# Nanobody replacements against a glyoxalase-like protein

The target is the glyoxalase-like domain-containing protein from Candidatus Bathyarchaeota archaeon.

Target sequence: MSYRLSDNINIETPNLEEAVQFYSEVLGLRIAEMGNNWAKFDTGKLNLYISRGRTLGPITEFHVEDIEKAKNRLMEKGCTVVRWEGKGKPCYIRDPFGFVFNLWEV

Starting nanobody, numbered sequentially rather than by an antibody scheme: QWQLVESGGGLVQAGGSLRLSCTASGFTVSDYDIGWYRQTAGNEREWVAFISPDGFIFYADSVKGRFTISRDNAKNTVYLQMNSLKPEDTAVYYCATDKSDYDFSHEPKFYWGQGTPVTVSS

Backbone model:
């Protein structure tokens, strides 16, 4: 089972519009794309996403070839599932140390 | 069939104005976010402006104060009013919407128009 760290980091906030303004105007990051509940910043080193949600993050991301197998294996190793709604949607895993990351099947 | 069709591009002198239109068919434009993007040859698309269903509006720094996005629900159309145009605004302009709605972190399923070229001469 292989877990490959991706170029994507997500943060969640209920204050999406204010956060987008702060990261673009104060921190000077360039908006690359926007959706209704998210924004993507292209930093030149990684992709920073800000998403509407409860305050959570930073959320790193690992790419896997089989998300069900990867998720089940992590649960056997002491992780818990924070959010999982099926393929094509976020799969948030909390590790045994309290940190959250996303799994994404490629 | 979802479609977006841009129009209103053309040749204009620096300092001039153009209004671009993005007309949707197959869906109601006010139910989705609509973004304007632009692209010059050999470069990645650059985000320009955004309007949400709830009416939140954002602009890229390079166009703030010169461009205005608006929506006419009766015509199912989003506009980009471009004033005080500069040669660096020369590009093909596209409108787009994110139908996938929840694939925020990974290759959203954008529907794109065909593009409308804008040339700003000095």
């Amino acid at each position: 089972m292989s877990y490959r760290l991706s170029d994507n980091i997500n943060i969640e906030t209920p204050n999406l519009e204010e956060a987008v303004q702060f990261y673009s105007e104060v921190l000077g990051l360039r908006i690359a794309e926007m959706g209704n509940n998210w924004a993507k910043f292209d930093t030149g080193k990684l992709n920073l996403y800000i998403s509407r949600g409860r305050t959570l993050g930073p959320i790193t991301e690992f790419h896997v070839e089989d998300i069900e197998k990867a998720k089940n294996r992590l649960m056997e190793k002491g992780c818990t599932v924070v959010r999982w709604e099926g393929k094509g949607k976020p799969c948030y895993i909390r590790d045994p140390f309290g940190f959250v990351f996303n799994l994404w099947e490629v | 069939q979802w479609q977006l069709v841009e129009s209103g591009g053309g040749l204009v002198q620096a300092g001039g104005s153009l209004r671009l239109s993005c007309t949707a068919s197959g869906f109601t434009v006010s139910d989705y976010d609509i973004g304007w993007y632009r692209q010059t040859a050999g470069n990645e698309r650059e985000w320009v402006a955004f309007i949400s269903p709830d009416g939140f509006i954002f602009y890229a720094d390079s166009v703030k104060g010169r461009f205005t996005i608006s929506r006419d629900n009766a015509k199912n159309t989003v506009y980009l009013q471009m004033n005080s145009l500069k040669p660096e605004d020369t590009a093909v302009y596209y409108c787009a919407t994110d139908k996938s709605d929840y694939d925020f972190s990974h290759e959203p399923k954008f529907y794109w128009g065909q593009g409308t070229p804008v040339t700003v001469s000095s």

All structures are computer models, and every effect on binding is predicted from them, not measured.

## 1. F56N

Replacing F56 in the binder's CDR2 with asparagine is predicted to be harmful. The phenyl ring lies against E17 on a target helix, whereas the asparagine candidate cannot be placed reliably, so its contacts are unknown. A small polar amide may be a poor substitute for a broad ring against that glutamate. The starting design remains the parent.

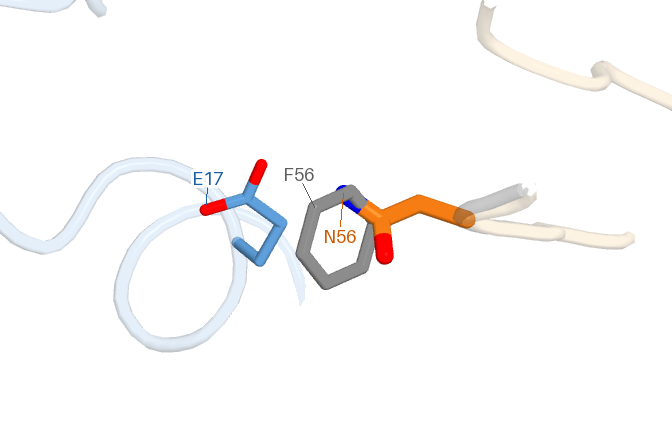
F56N near target E17, with the candidate laid onto the parent's pose, the old side chain gray, the new one orange and the target blue. The close-ups each come from a single predicted structure, whose polar contacts are dashed; the text goes by what most predictions agree on, which may be fewer bonds.

## 2. H106Y

The CDR3 replacement H106Y is inferior by the score. The parent's histidine rests against target W104. No trustworthy pose emerges with tyrosine, so the contacts cannot show whether its larger ring is the cause. Histidine stays.

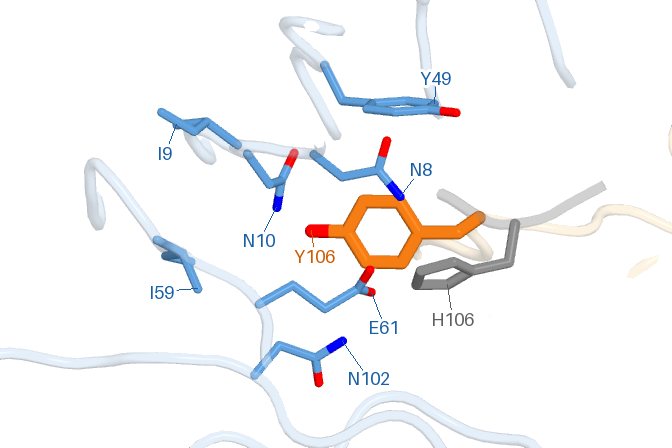
H106Y with target N8, N10, Y49, E61 and their neighbours.

## 3. D33T

With D33T in CDR1, predicted affinity rises. Aspartate lies against target loop residues G35 and N36 and hydrogen-bonds to the N36 backbone. Threonine bonds to N36 through both its own backbone and its side chain, while contact with G35 passes from binder F50 to binder D98. A neutral residue with less reach may fit more comfortably beside this loop. The candidate becomes the parent.

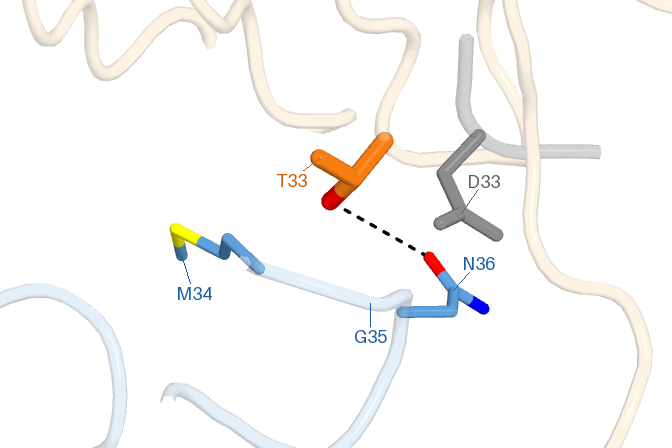
D33T beside target M34, G35 and N36.

## 4. S52R

S52R in CDR2 leaves predicted affinity about where it was. Serine only grazes target E17. Arginine forms a salt bridge with it, lies along target M34 and N36, and hydrogen-bonds to the backbone of G35 and N36. However, it also approaches the target's own positively charged R52, and binder D98 loses its contact with G35. These costs may cancel the gains, and serine is retained.

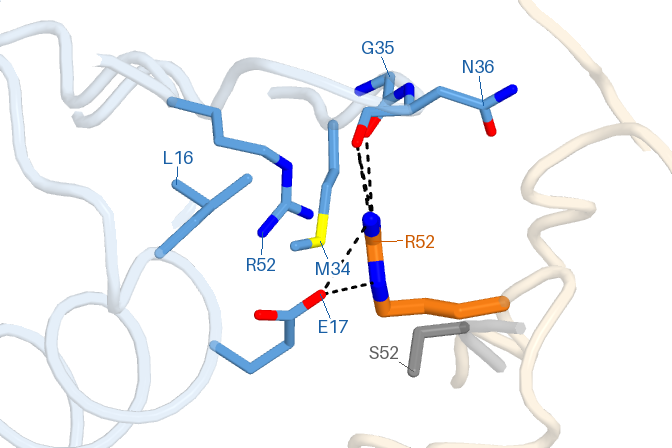
Binder S52R among target E17, M34, G35, N36 and R52.

## 5. Y102D

The candidate with Y102D in CDR3 is roughly level with the parent by the score. Tyrosine's contact with target P90 gives way to a salt bridge between aspartate and target K89. Nearby, binder D103 pairs with target R83, binder F104 trades target N102 for W38, and binder S105 leaves target W104. This looks like an even exchange of packing for charge pairing, and it is not carried forward.

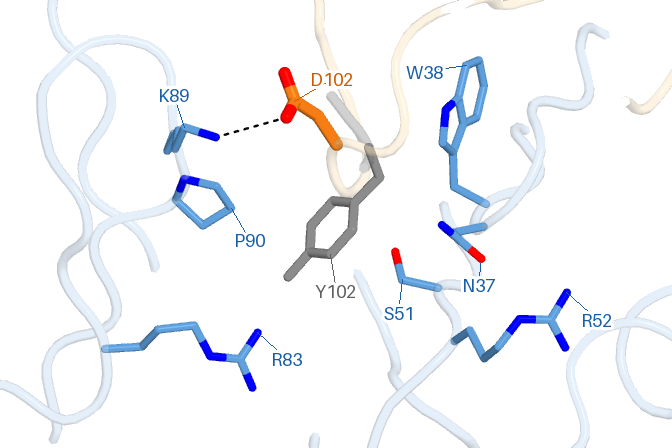
Y102D with target residues including W38, R83, K89 and P90.

## 6. D54R

Carrying D54R in CDR2, the nanobody is expected to be a stronger binder. Aspartate has no consistent target partner, but arginine forms salt bridges with E17 and E18 on the target helix. Binder F56 also gains contact with target Q21, and binder W47 hydrogen-bonds to the backbone of target I31. A long, positive side chain plausibly suits this acidic patch better than a short, negative one. D54R joins D33T in the parent.

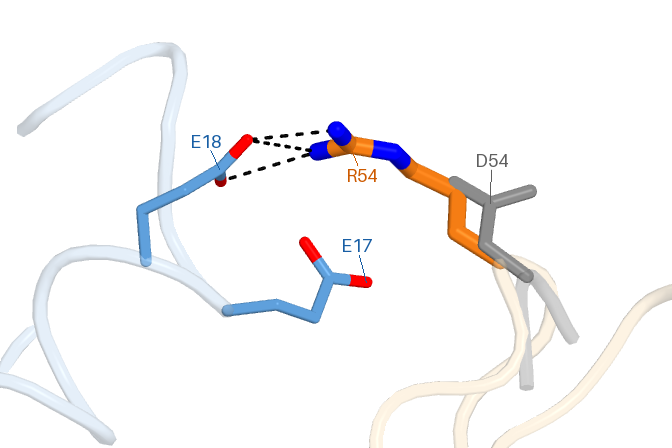
D54R beside target E17 and E18.

## 7. E107H

E107H in CDR3 is predicted to be harmless, though no help. Neither glutamate nor histidine keeps a lasting contact with the target, which probably explains why removing the negative charge matters so little. The parent is unchanged.

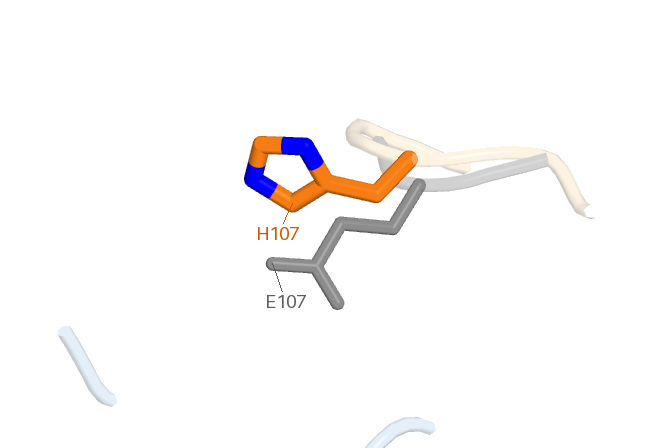
E107H, with no target residue near enough to be drawn.

## 8. H106Y

When H106Y is made in the parent carrying T33 and R54, predicted affinity falls. Histidine hydrogen-bonds to target E61 and touches W104. Tyrosine spreads across target N8, N10, Y49, E61, N102 and W104, but lacks that hydrogen bond. Binder T33 adds a bond to the backbone of target G35, and binder F104 reaches target S51. Wider contact may fail to repay a lost polar interaction with a charged group, so H106 is kept.

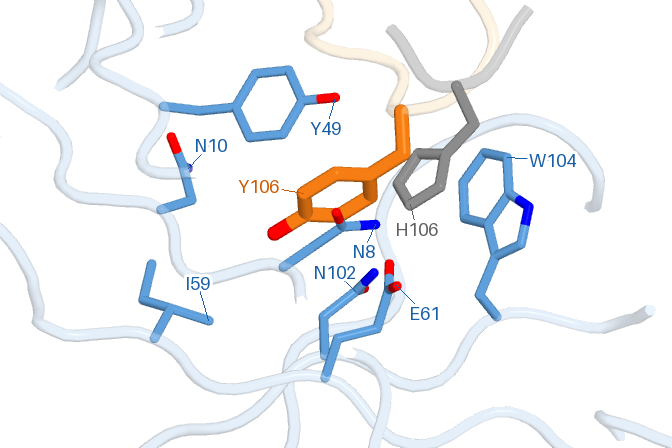
H106Y among target N8, N10, Y49, E61, N102 and W104.

## 9. F110R

Exchanging CDR3 residue F110 for arginine makes little difference to predicted binding. The ring sits against target E33 and W38. Arginine gives up W38, but forms a salt bridge with E33 and a hydrogen bond to the backbone of target M34. Binder Y37 also bonds to target E33, and binder T33 engages target G35. The polar gains seem only to offset the lost aromatic contact, and the parent keeps F110.

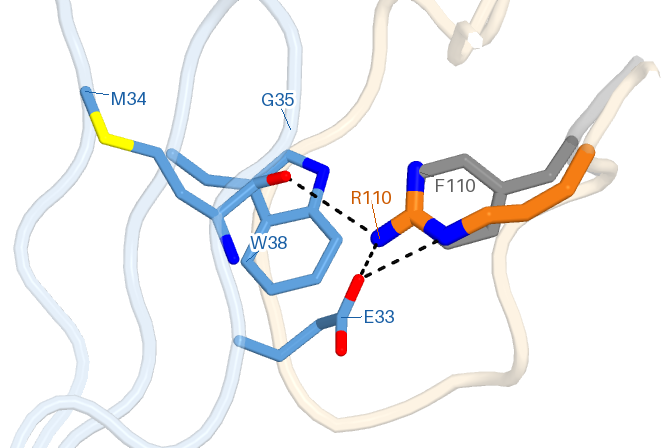
F110R with target E33, M34, G35 and W38.

## 10. Y102L

The Y102L candidate is expected to be a weaker binder. In this parent, the CDR3 tyrosine leans on target K89. Leucine touches both G88 and K89, and binder H106 gains contact with target N8, so the contacts do not explain the decline. Since aspartate is tolerated in an earlier parent, the position may prefer a side chain with a polar group. Tyrosine remains.

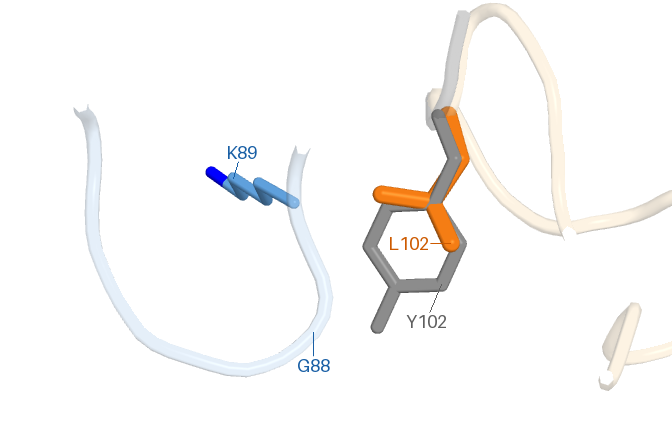
Y102L next to target G88 and K89.

## 11. F56P

Predicted affinity falls with F56P in CDR2. Phenylalanine covers target E17, E18 and Q21, while proline reaches only E17. Binder R54 loses its salt bridges and binder S52 slips off E17, although binder F50 gains target I31. Proline lacks the broad ring and restricts the backbone, which may displace its neighbours. Together with F56N, this suggests that the ring matters at the helix, and the parent retains it.

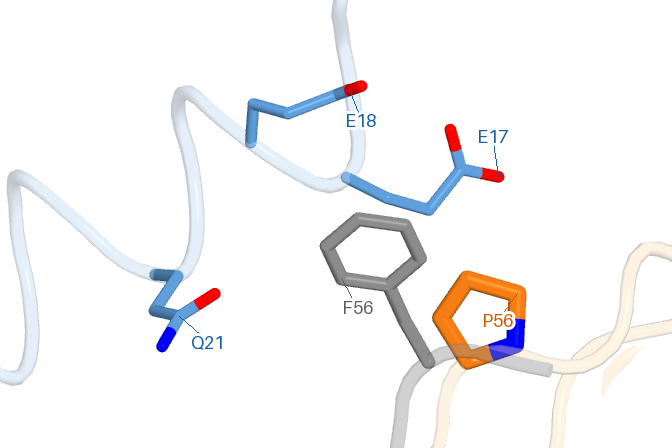
F56P beside target E17, E18 and Q21.

## 12. T33G

T33G, which removes this CDR1 side chain altogether, is superior by the score. Glycine preserves the hydrogen bond from the binder backbone to target N36. In the framework, Y37 now meets target E33, and W47 settles against target E33 and M34 while losing its bond to the I31 backbone. The backbone seems to be the useful part of position 33, and less bulk may let the framework approach the target strand. The parent now carries G33 and R54.

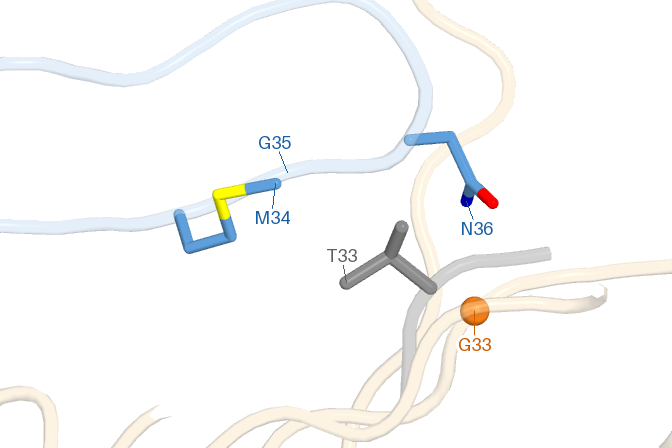
T33G alongside target M34, G35 and N36.

## 13. D98E

Lengthening CDR3 residue D98 to glutamate is predicted to be harmful. Aspartate anchors a web of backbone and side-chain hydrogen bonds with target N36 and W38. Glutamate keeps the bonds to W38 and the N36 backbone but loses the others. Binder S100 also releases target N37, and binder Y102 leaves target N10 and S51, although binder H106 gains target N8. The charge is the same, so the extra methylene probably upsets a close geometric fit. D98 stays.

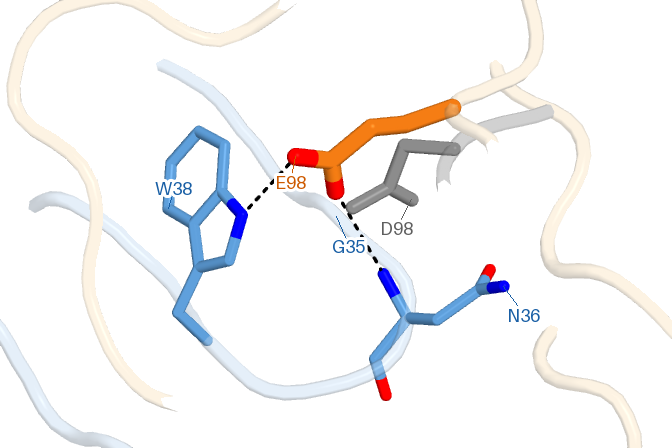
D98E with target G35, N36 and W38.

## 14. H106Y

In the parent carrying G33 and R54, H106Y is about neutral by the score. Tyrosine stays against target W104 but lacks histidine's hydrogen bonds to target E61 and W104. Binder D61 gains a salt bridge with target R30, while binder S100 loses target N37 and binder Y102 loses target N10 and S51. The new bridge may compensate in this setting, but tyrosine still offers no advantage and is not adopted.

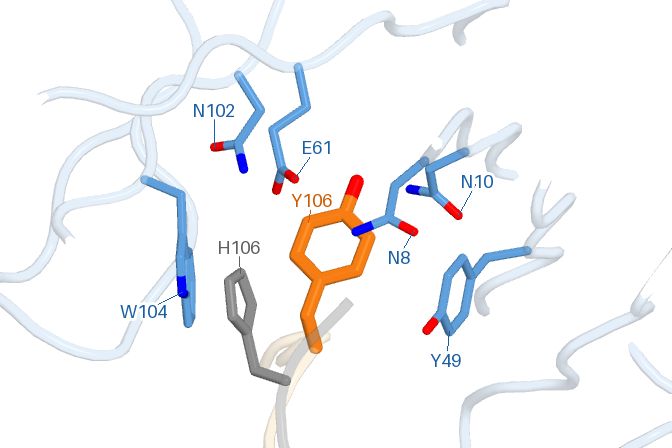
H106Y near target N8, N10, Y49, E61, N102 and W104.

## 15. F58N

F58N in CDR2 gives a candidate that is inferior by the score. Phenylalanine spans target E17, V20 and Q21 on the helix, along with I31 and M34. Asparagine retains only M34. Binder W47, S52 and D98 also lose interactions, despite gains such as a salt bridge from binder K64 to target E25. A small amide is probably unable to cover this largely hydrophobic patch. The parent keeps F58.

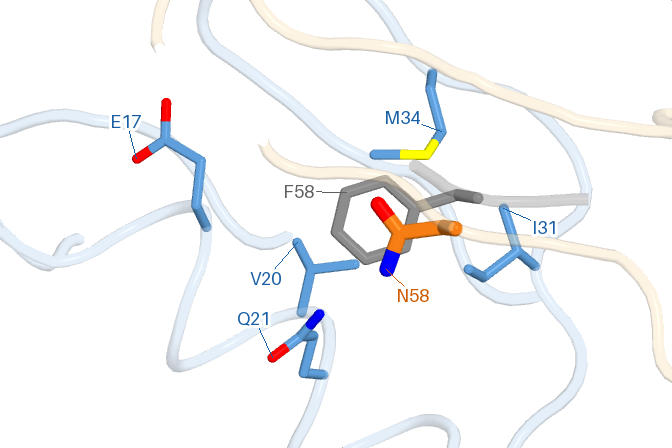
F58N among target E17, V20, Q21, I31 and M34.

## 16. F104Q

Predicted affinity holds roughly steady with F104Q in CDR3. Phenylalanine contacts target N8, I9, N10, Y49, I59, E61 and N102, whereas glutamine merely brushes target W104. Binder Y102 also loses its hydrogen bond to target Y92, and binder D103 leaves target W38. The contacts do not explain why so much loss is tolerated. The replacement is not carried forward.

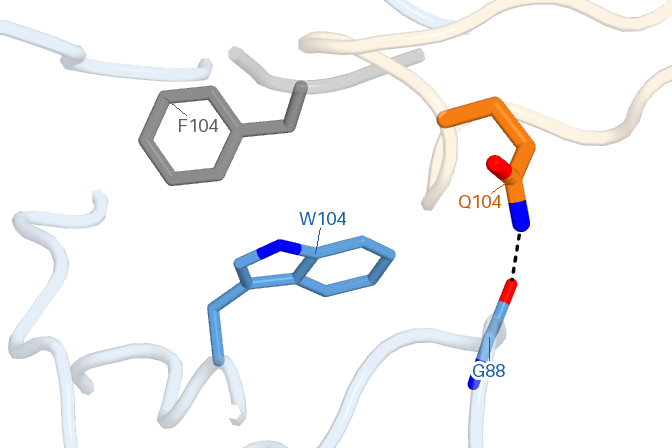
F104Q near target G88 and W104, with the parent laid onto the candidate's pose.

## 17. G33I

With G33I in CDR1, the candidate is expected to be a far weaker binder. Isoleucine keeps the backbone hydrogen bond to target N36 and presses against M34 and N36. However, binder Y37 and W47 lose target E33, W47 also loses M34, and binder D103 comes near the like-charged target E12. Binder Y102 does gain target K89. The bulky, branched side chain likely wedges the framework away from the strand, consistent with glycine's advantage over threonine. G33 stays.

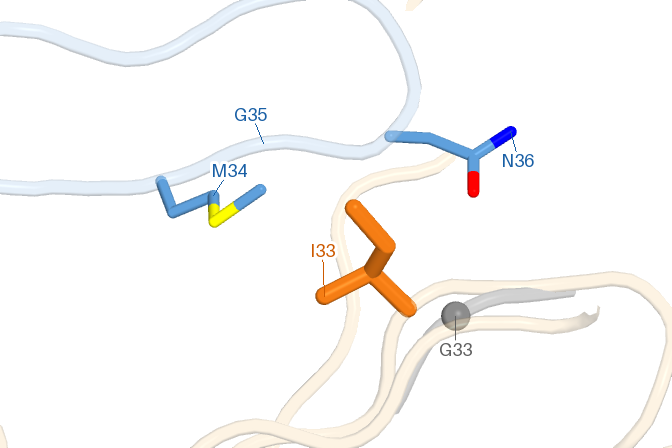
G33I against target M34, G35 and N36.

## The final design and what the target wants

The best design carries D33G, reached by way of threonine, and D54R. It is far superior to the starting nanobody by the score, and its interface is modelled with confidence.

Final sequence: QWQLVESGGGLVQAGGSLRLSCTASGFTVSDYGIGWYRQTAGNEREWVAFISPRGFIFYADSVKGRFTISRDNAKNTVYLQMNSLKPEDTAVYYCATDKSDYDFSHEPKFYWGQGTPVTVSS

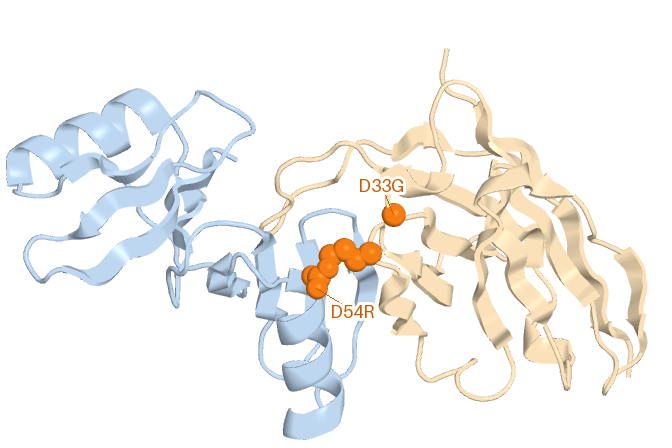
The final complex, with the target pale blue, the binder pale orange and the side chains that differ from the start as orange spheres.

At the target helix, the predictions favor positive charge beside aromatic rings. Binder R54 pairs with target E17 and E18, F56 lies along the helix, and F58 covers the patch around target V20, I31 and M34. Along target E33 to W38, they favor a close approach: glycine at binder position 33, framework Y37 and W47 against the strand, and a short aspartate at 98 to hydrogen-bond with target N36 and W38.

Elsewhere in CDR3, histidine at 106 matches or beats tyrosine, and position 102 appears to prefer a polar group to leucine. Binder positions 52, 104, 107 and 110 each accept the replacement tried without benefit, so a richer set of contacts is not in itself a sign of stronger predicted binding. The predictions argue against trading the ring at 56 or 58 for a small residue, against lengthening the acid at 98 and, most of all, against bulk at 33.